The target is preprotein translocase subunit SecD from Armatimonas, possibly just one domain of it.

Target sequence: MCTLTTSLTLLLLVLAGCQKSAPPTPLTFYTLSATKVEGGQFLDTEHYPKLGYIAATPELSLTHLESATPQTTSPKGSKASVIQVRLTPDDTKKLTAFTQGALHKTIVIRLGKTILMAPKVNEALTRPDLGIALREGPNTQTIEAGLKKLAE

Starting minibinder: MKKKLYLFDYDEEVEVDLSEEILAALKEAAREGTSVFIAVEVPKPKKGKKKKKAIKSVVKFVEKEDDDDELEVLVIAENGKVIGRLNLN

Here is the predicted structure of the unmutated complex.
Amino acid sequence: MCTLTTSLTLLLLVLAGCQKSAPPTPLTFYTLSATKVEGGQFLDTEHYPKLGYIAATPELSLTHLESATPQTTSPKGSKASVIQVRLTPDDTKKLTAFTQGALHKTIVIRLGKTILMAPKVNEALTRPDLGIALREGPNTQTIEAGLKKLAE
Amino acid sequence: MKKKLYLFDYDEEVEVDLSEEILAALKEAAREGTSVFIAVEVPKPKKGKKKKKAIKSVVKFVEKEDDDDELEVLVIAENGKVIGRLNLN
Repeated sequence: MCTLTTSLTLLLLVLAGCQKSAPPTPLTFYTLSATKVEGGQFLDTEHYPKLGYIAATPELSLTHLESATPQTTSPKGSKASVIQVRLTPDDTKKLTAFTQGALHKTIVIRLGKTILMAPKVNEALTRPDLGIALREGPNTQTIEAGLKKLAE
Repeated sequence: MKKKLYLFDYDEEVEVDLSEEILAALKEAAREGTSVFIAVEVPKPKKGKKKKKAIKSVVKFVEKEDDDDELEVLVIAENGKVIGRLNLN
């Protein structure tokens, strides 16, 4: 008698629990290395040919943003799209620590596997805002949507 | 070294002082289509100059995709706002 009731309850839980959204793709930060990194990967893309190595795990992974706002580009026909992201206070502290440790190095900022920027760090970031500059292209709307999803 | 920064909001050009290290990094980034996180003091423009204070800002540059002979980069202020164009020539 109890086995039939338990089986029905388990089946109902499986059916009721199948509705879940995919977790959002995180915004990730790496230090670029000129030499191979154990377990890492070599980055070589159309816009970043032979860029260098990154570790398997990002040094900073952001799963939530306070906001992600597209900025109006310059009226002088700029080919860059800029998205202003705002970090939480705790993530701002982590970004500051990360960029302090990466002074005079190149970092890589990704959304999933897509490289958004590979800036050289000549100054640590200390504010909660970060302007992400993207080339205008077919991926821009997808990247904006992905960043906005982190801000939901 | 002094370079010209055109400020969009003021329709005005100001001069910024860049170290040789920063200027070289900016030129490399502009040619390669990458960016640099730097700190540079941006002089207060005339239209906003009730106080004569140079405001120290962290200026984030955006790659420029134009391949003309002129090296220019977009300047993004610390708050994420695109504030101007910097001529590196």

All structures and changes in binding described here were computed, not measured.

## Mutant 1: K56Q

Predicted affinity after K56Q stood above that of the starting design. K56, on the binder's fourth strand, had made no steady contact, whereas the glutamine rested against target L125. The binder also shifted, bringing its V59, F61 and K81 against target A133, S78 and Q84, respectively. A neutral side chain may have been easier to seat beside a leucine than a charged one. This mutant became the working design.

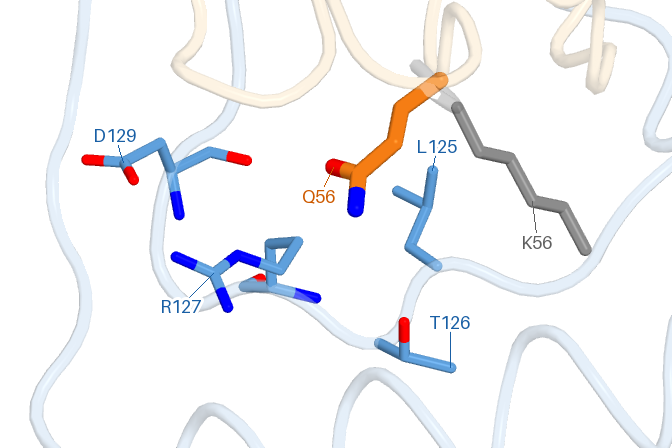
K56Q near target L125, T126, R127 and D129, with the old binder overlaid on the new pose, the old side chain gray, the new one orange and target residues blue. These views use one predicted model apiece and draw its polar contacts as dashes; the description keeps to bonds found in a majority of the models.

## Mutant 2: F37L

Introducing F37L gave far looser predicted binding. On the binder's third strand, F37 had nestled among target M117, P119, V121, L125 and L130, while its backbone hydrogen-bonded to that of target K120, N122 and E123. With leucine, the binder could not be placed reliably. Leucine is also hydrophobic, so this patch probably needed the size or flatness of the ring.

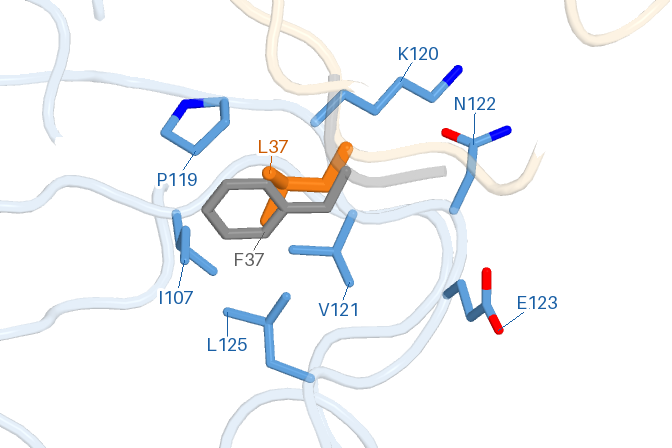
F37L among target I107, P119, V121 and L125.

## Mutant 3: Q56K+I76Q

The computed effect of Q56K+I76Q was weaker binding than in the working design. Restoring lysine removed the contact with target L125. On the fifth strand, Q76 traded isoleucine's packing against target V82 for contact with target G131, including a hydrogen bond to its backbone. The pose moved, and binder V59 and F61 lost their partners. Undoing the earlier gain probably contributed, leaving the share of I76Q unclear.

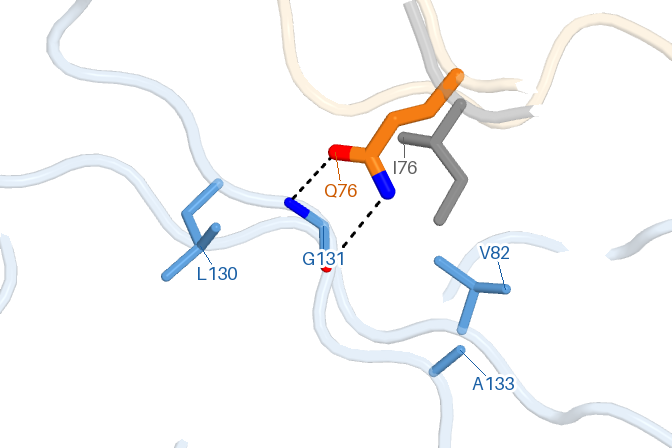
I76Q beside target V82, L130, G131 and A133.

## Mutant 4: E78L+G80L

All told, the E78L+G80L mutant was predicted to bind much more weakly. In this binder loop, E78 had lain against target R127, but L78 met target L130 instead. G80 had only grazed the target, and L80 found no lasting partner. The binder shifted and lost contacts with target R135, K120 and S78. Removing an acid beside an arginine or enlarging a flexible glycine could each have been responsible.

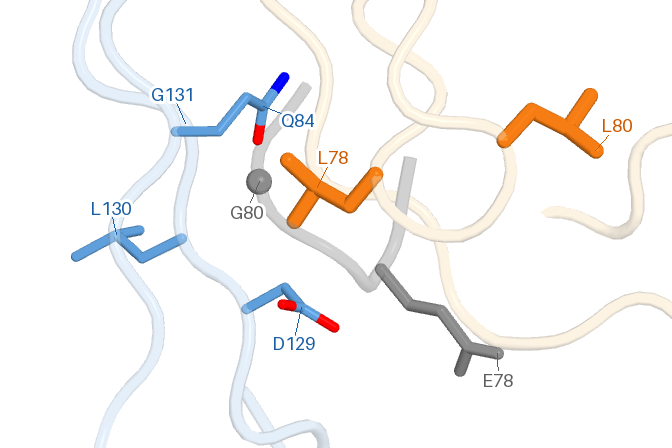
E78L+G80L near target Q84, D129, L130 and G131, with the old binder overlaid on the new pose.

## Mutant 5: I76K

With I76K, the binder was expected to hold the target far less firmly. Isoleucine had made a hydrophobic contact with target V82, and the lysine version yielded no trustworthy arrangement of the complex. A likely reason was the cost of tucking a charge against a nonpolar surface.

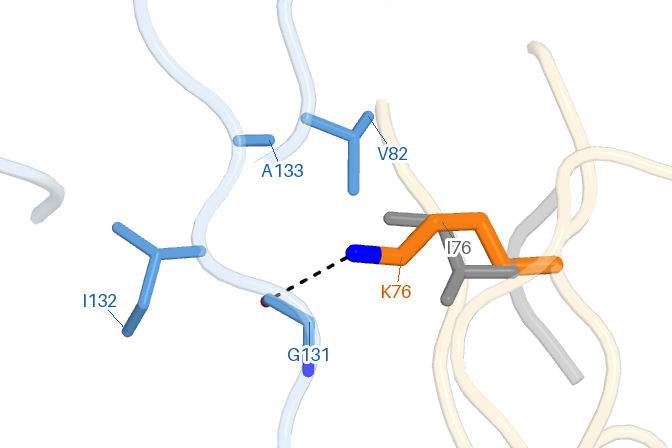
I76K beside target V82, G131, I132 and A133.

## Mutant 6: A39P+V82Y

Modelled affinity after A39P+V82Y fell below that of the working design. Both loop residues gained contacts: P39 touched target N122 as well as E123, while Y82 kept target Q71 and V82, added S74 and P75, and hydrogen-bonded to the backbone of A80. But the pose changed. Although binder E78 found new partners, binder V36, F37 and F61 lost touch with target N122, L130 and S78, respectively. Those losses may have outweighed the gains.

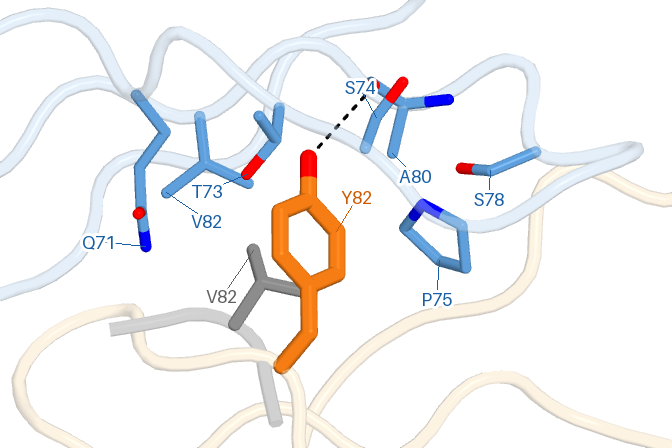
Binder V82Y among target Q71, S74, P75, A80 and V82.

## Mutant 7: Q56N+G80Y

When Q56N+G80Y went in, predicted binding became much looser. The shorter N56 still reached target L125, and Y80 lay across target Q84, D129 and L130, hydrogen-bonding to the D129 backbone. However, binder V59, F61 and K81 lost the contacts that had arrived with K56Q. The bulky tyrosine may have propped the surfaces apart, though shortening residue 56 could also have mattered.

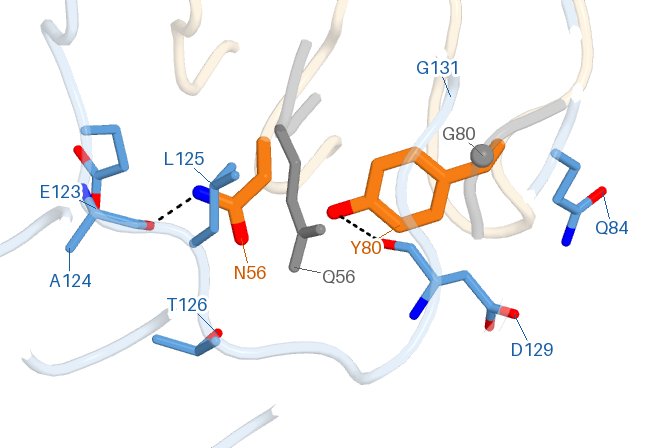
Q56N+G80Y near target Q84, L125, D129 and G131.

## Mutant 8: F61L+E78N

The predicted effect of F61L+E78N was reduced engagement with the target. Binder loop residue F61 had touched target S78, and leucine kept no stable contact. N78 still lay against target R127, but without a negative charge to complement it. Either lost reach or lost attraction could explain the decline.

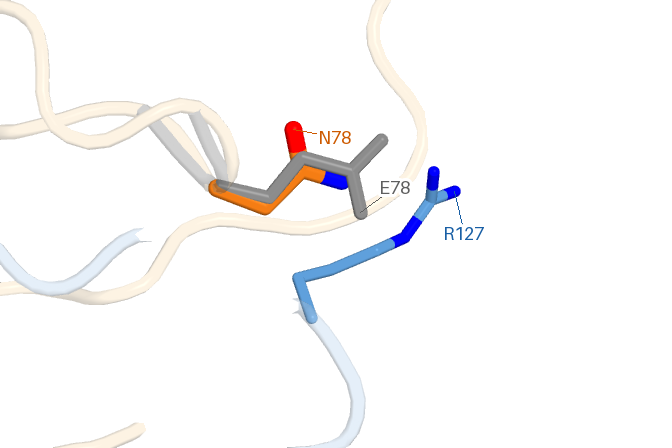
E78N beside target R127.

## Mutant 9: I76V

Overall, the I76V mutant was predicted to bind about as well as the working design. Valine, one carbon smaller, preserved the contact with target V82. Set beside the lysine result, this suggested that hydrophobic character mattered more here than exact size. The working design kept isoleucine.

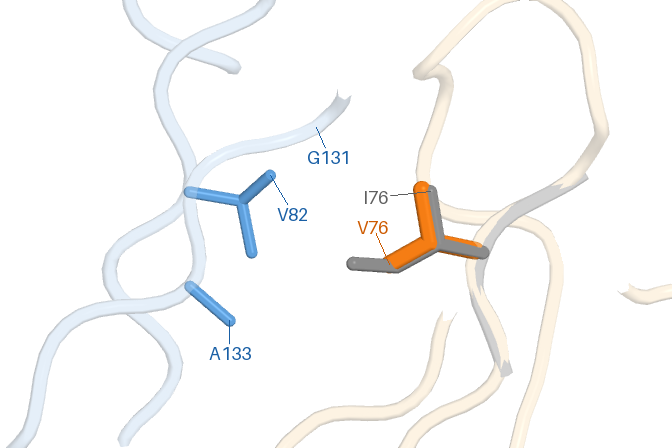
I76V beside target V82, G131 and A133.

## Mutant 10: R85K

With R85K, the modelled binder held the target about as firmly as before. R85, on the sixth strand, had only brushed target K76, and lysine made no consistent contact. Exchanging one positive side chain for another at the fringe apparently changed little, and the substitution was not kept.

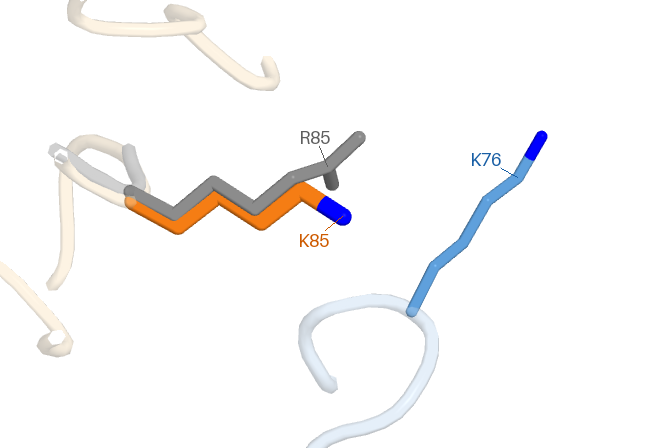
R85K near target K76.

## Mutant 11: A39K+V82L

Predicted affinity after A39K+V82L rose above that of the working design. K39 kept the contact with target E123 and placed a positive charge near that acid, although no salt bridge appeared between them. Binder L82 stayed against target V82, reached P75, and used its backbone to hydrogen-bond to Q71, which valine had simply touched. Elsewhere, binder E28 gained a salt bridge with target K120. Neither substitution was tested alone, and both joined K56Q in the working design.

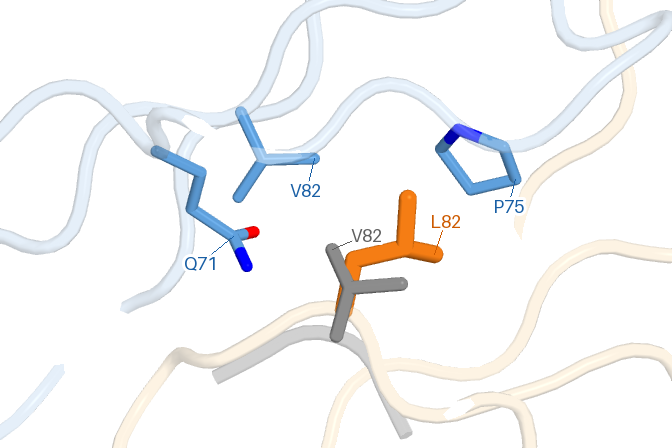
Binder V82L among target Q71, P75 and V82.

## Mutant 12: F37N

Introducing F37N loosened predicted binding sharply. Asparagine still hydrogen-bonded to the backbone of target K120, N122 and E123, but the ring's packing against target P119, V121, L125 and L130 vanished. Binder Q56 also lost its hold on target L125, D129 and L130. Hydrogen bonds alone seemed unable to make up for leaving the hydrophobic patch uncovered.

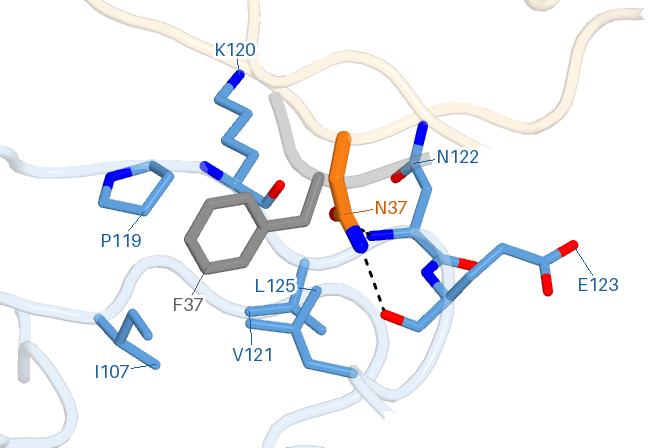
F37N beside target P119, K120, V121, N122, E123 and L125.

## Mutant 13: K3A+E72P

The modelled effect of K3A+E72P was weaker binding. Neither position, on the binder's first and fifth strands, had a steady target contact before or after, so direct contacts did not explain it. Binder F37 gained target M117, while binder Q56 lost target L125, D129 and L130. Proline lacks the backbone hydrogen used in strand pairing and may have distorted the sheet, but its role was not isolated.

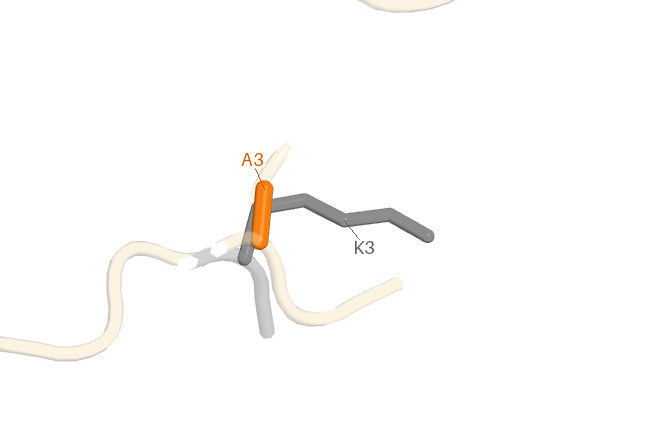
K3A, with no target residue close enough to draw.

## Mutant 14: N79A+G80K

Taken together, N79A+G80K was predicted to weaken binding greatly. The backbone of binder N79 had hydrogen-bonded to target Q84, with binder G80 skimming the surface next to it. The mutant gave no dependable pose. As with leucine and tyrosine at position 80, a large side chain may not have suited the loop, although a second substitution again clouded the cause.

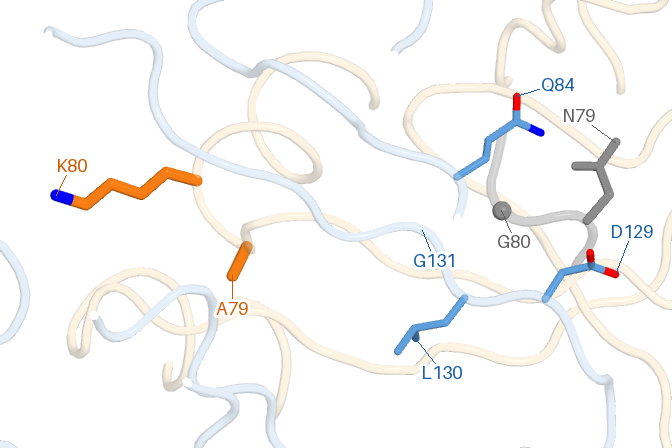
N79A+G80K near target Q84, D129, L130 and G131, with the mutant overlaid on the earlier design's pose.

## Mutant 15: I22T+K64G

With I22T+K64G, the binder was predicted to hold the target about as firmly as the working design did. Position 22, in its first helix, and position 64, in a loop, had no regular target contact with either side chain, which fit the outcome. Neither substitution was carried forward.

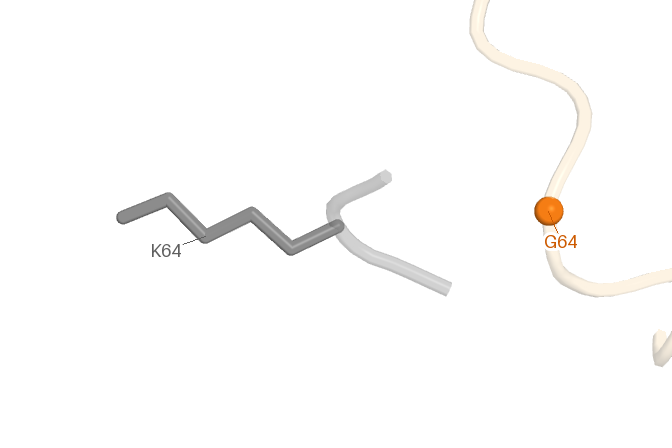
K64G, with the old binder overlaid on the new pose and no target residue close enough to draw.

## The final design

The best design carried A39K+K56Q+V82L. It had a confidently modelled interface and was predicted to bind more tightly than the starting design.

Final sequence: MKKKLYLFDYDEEVEVDLSEEILAALKEAAREGTSVFIKVEVPKPKKGKKKKKAIQSVVKFVEKEDDDDELEVLVIAENGKLIGRLNLN

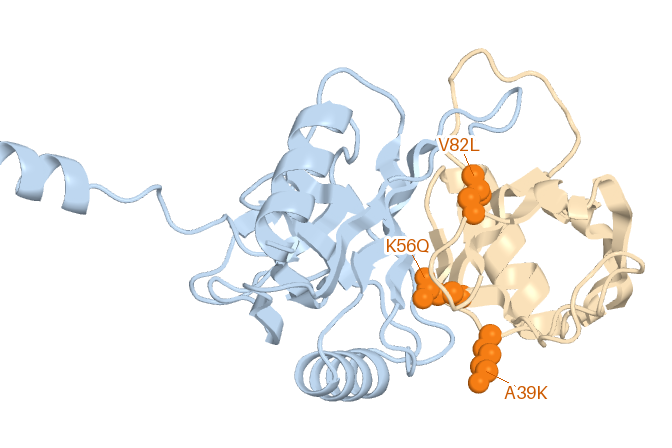
The final complex, with the target pale blue, the binder pale orange and the side chains of A39K+K56Q+V82L as orange spheres.

## What this target wants

The predictions favored a binder strand, residues 35 to 37, paired with the target backbone at K120, N122 and E123, with phenylalanine at 37 covering target P119, V121, L125 and L130. They also favored a branched hydrophobic residue at binder position 76, either isoleucine or valine, against target V82. Glutamine did better than lysine at binder position 56; in the final model it touched target L125 and L130 and hydrogen-bonded to the backbone of D129 and G131.

Evidence from paired substitutions was less direct. It supported binder K39 near target E123 together with binder L82 against target P75 and V82. It also supported keeping the binder's aromatic F61, which ended up against target A80, A133, L134 and R135, and its loop from 78 to 80, with an acid facing target R127 and glycine at 80.

The predictions disfavored leucine or asparagine at binder position 37, lysine at 76 and, less certainly, bulk at 80 or proline in the fifth strand. Extra local contacts did not improve predicted binding when established ones were lost elsewhere.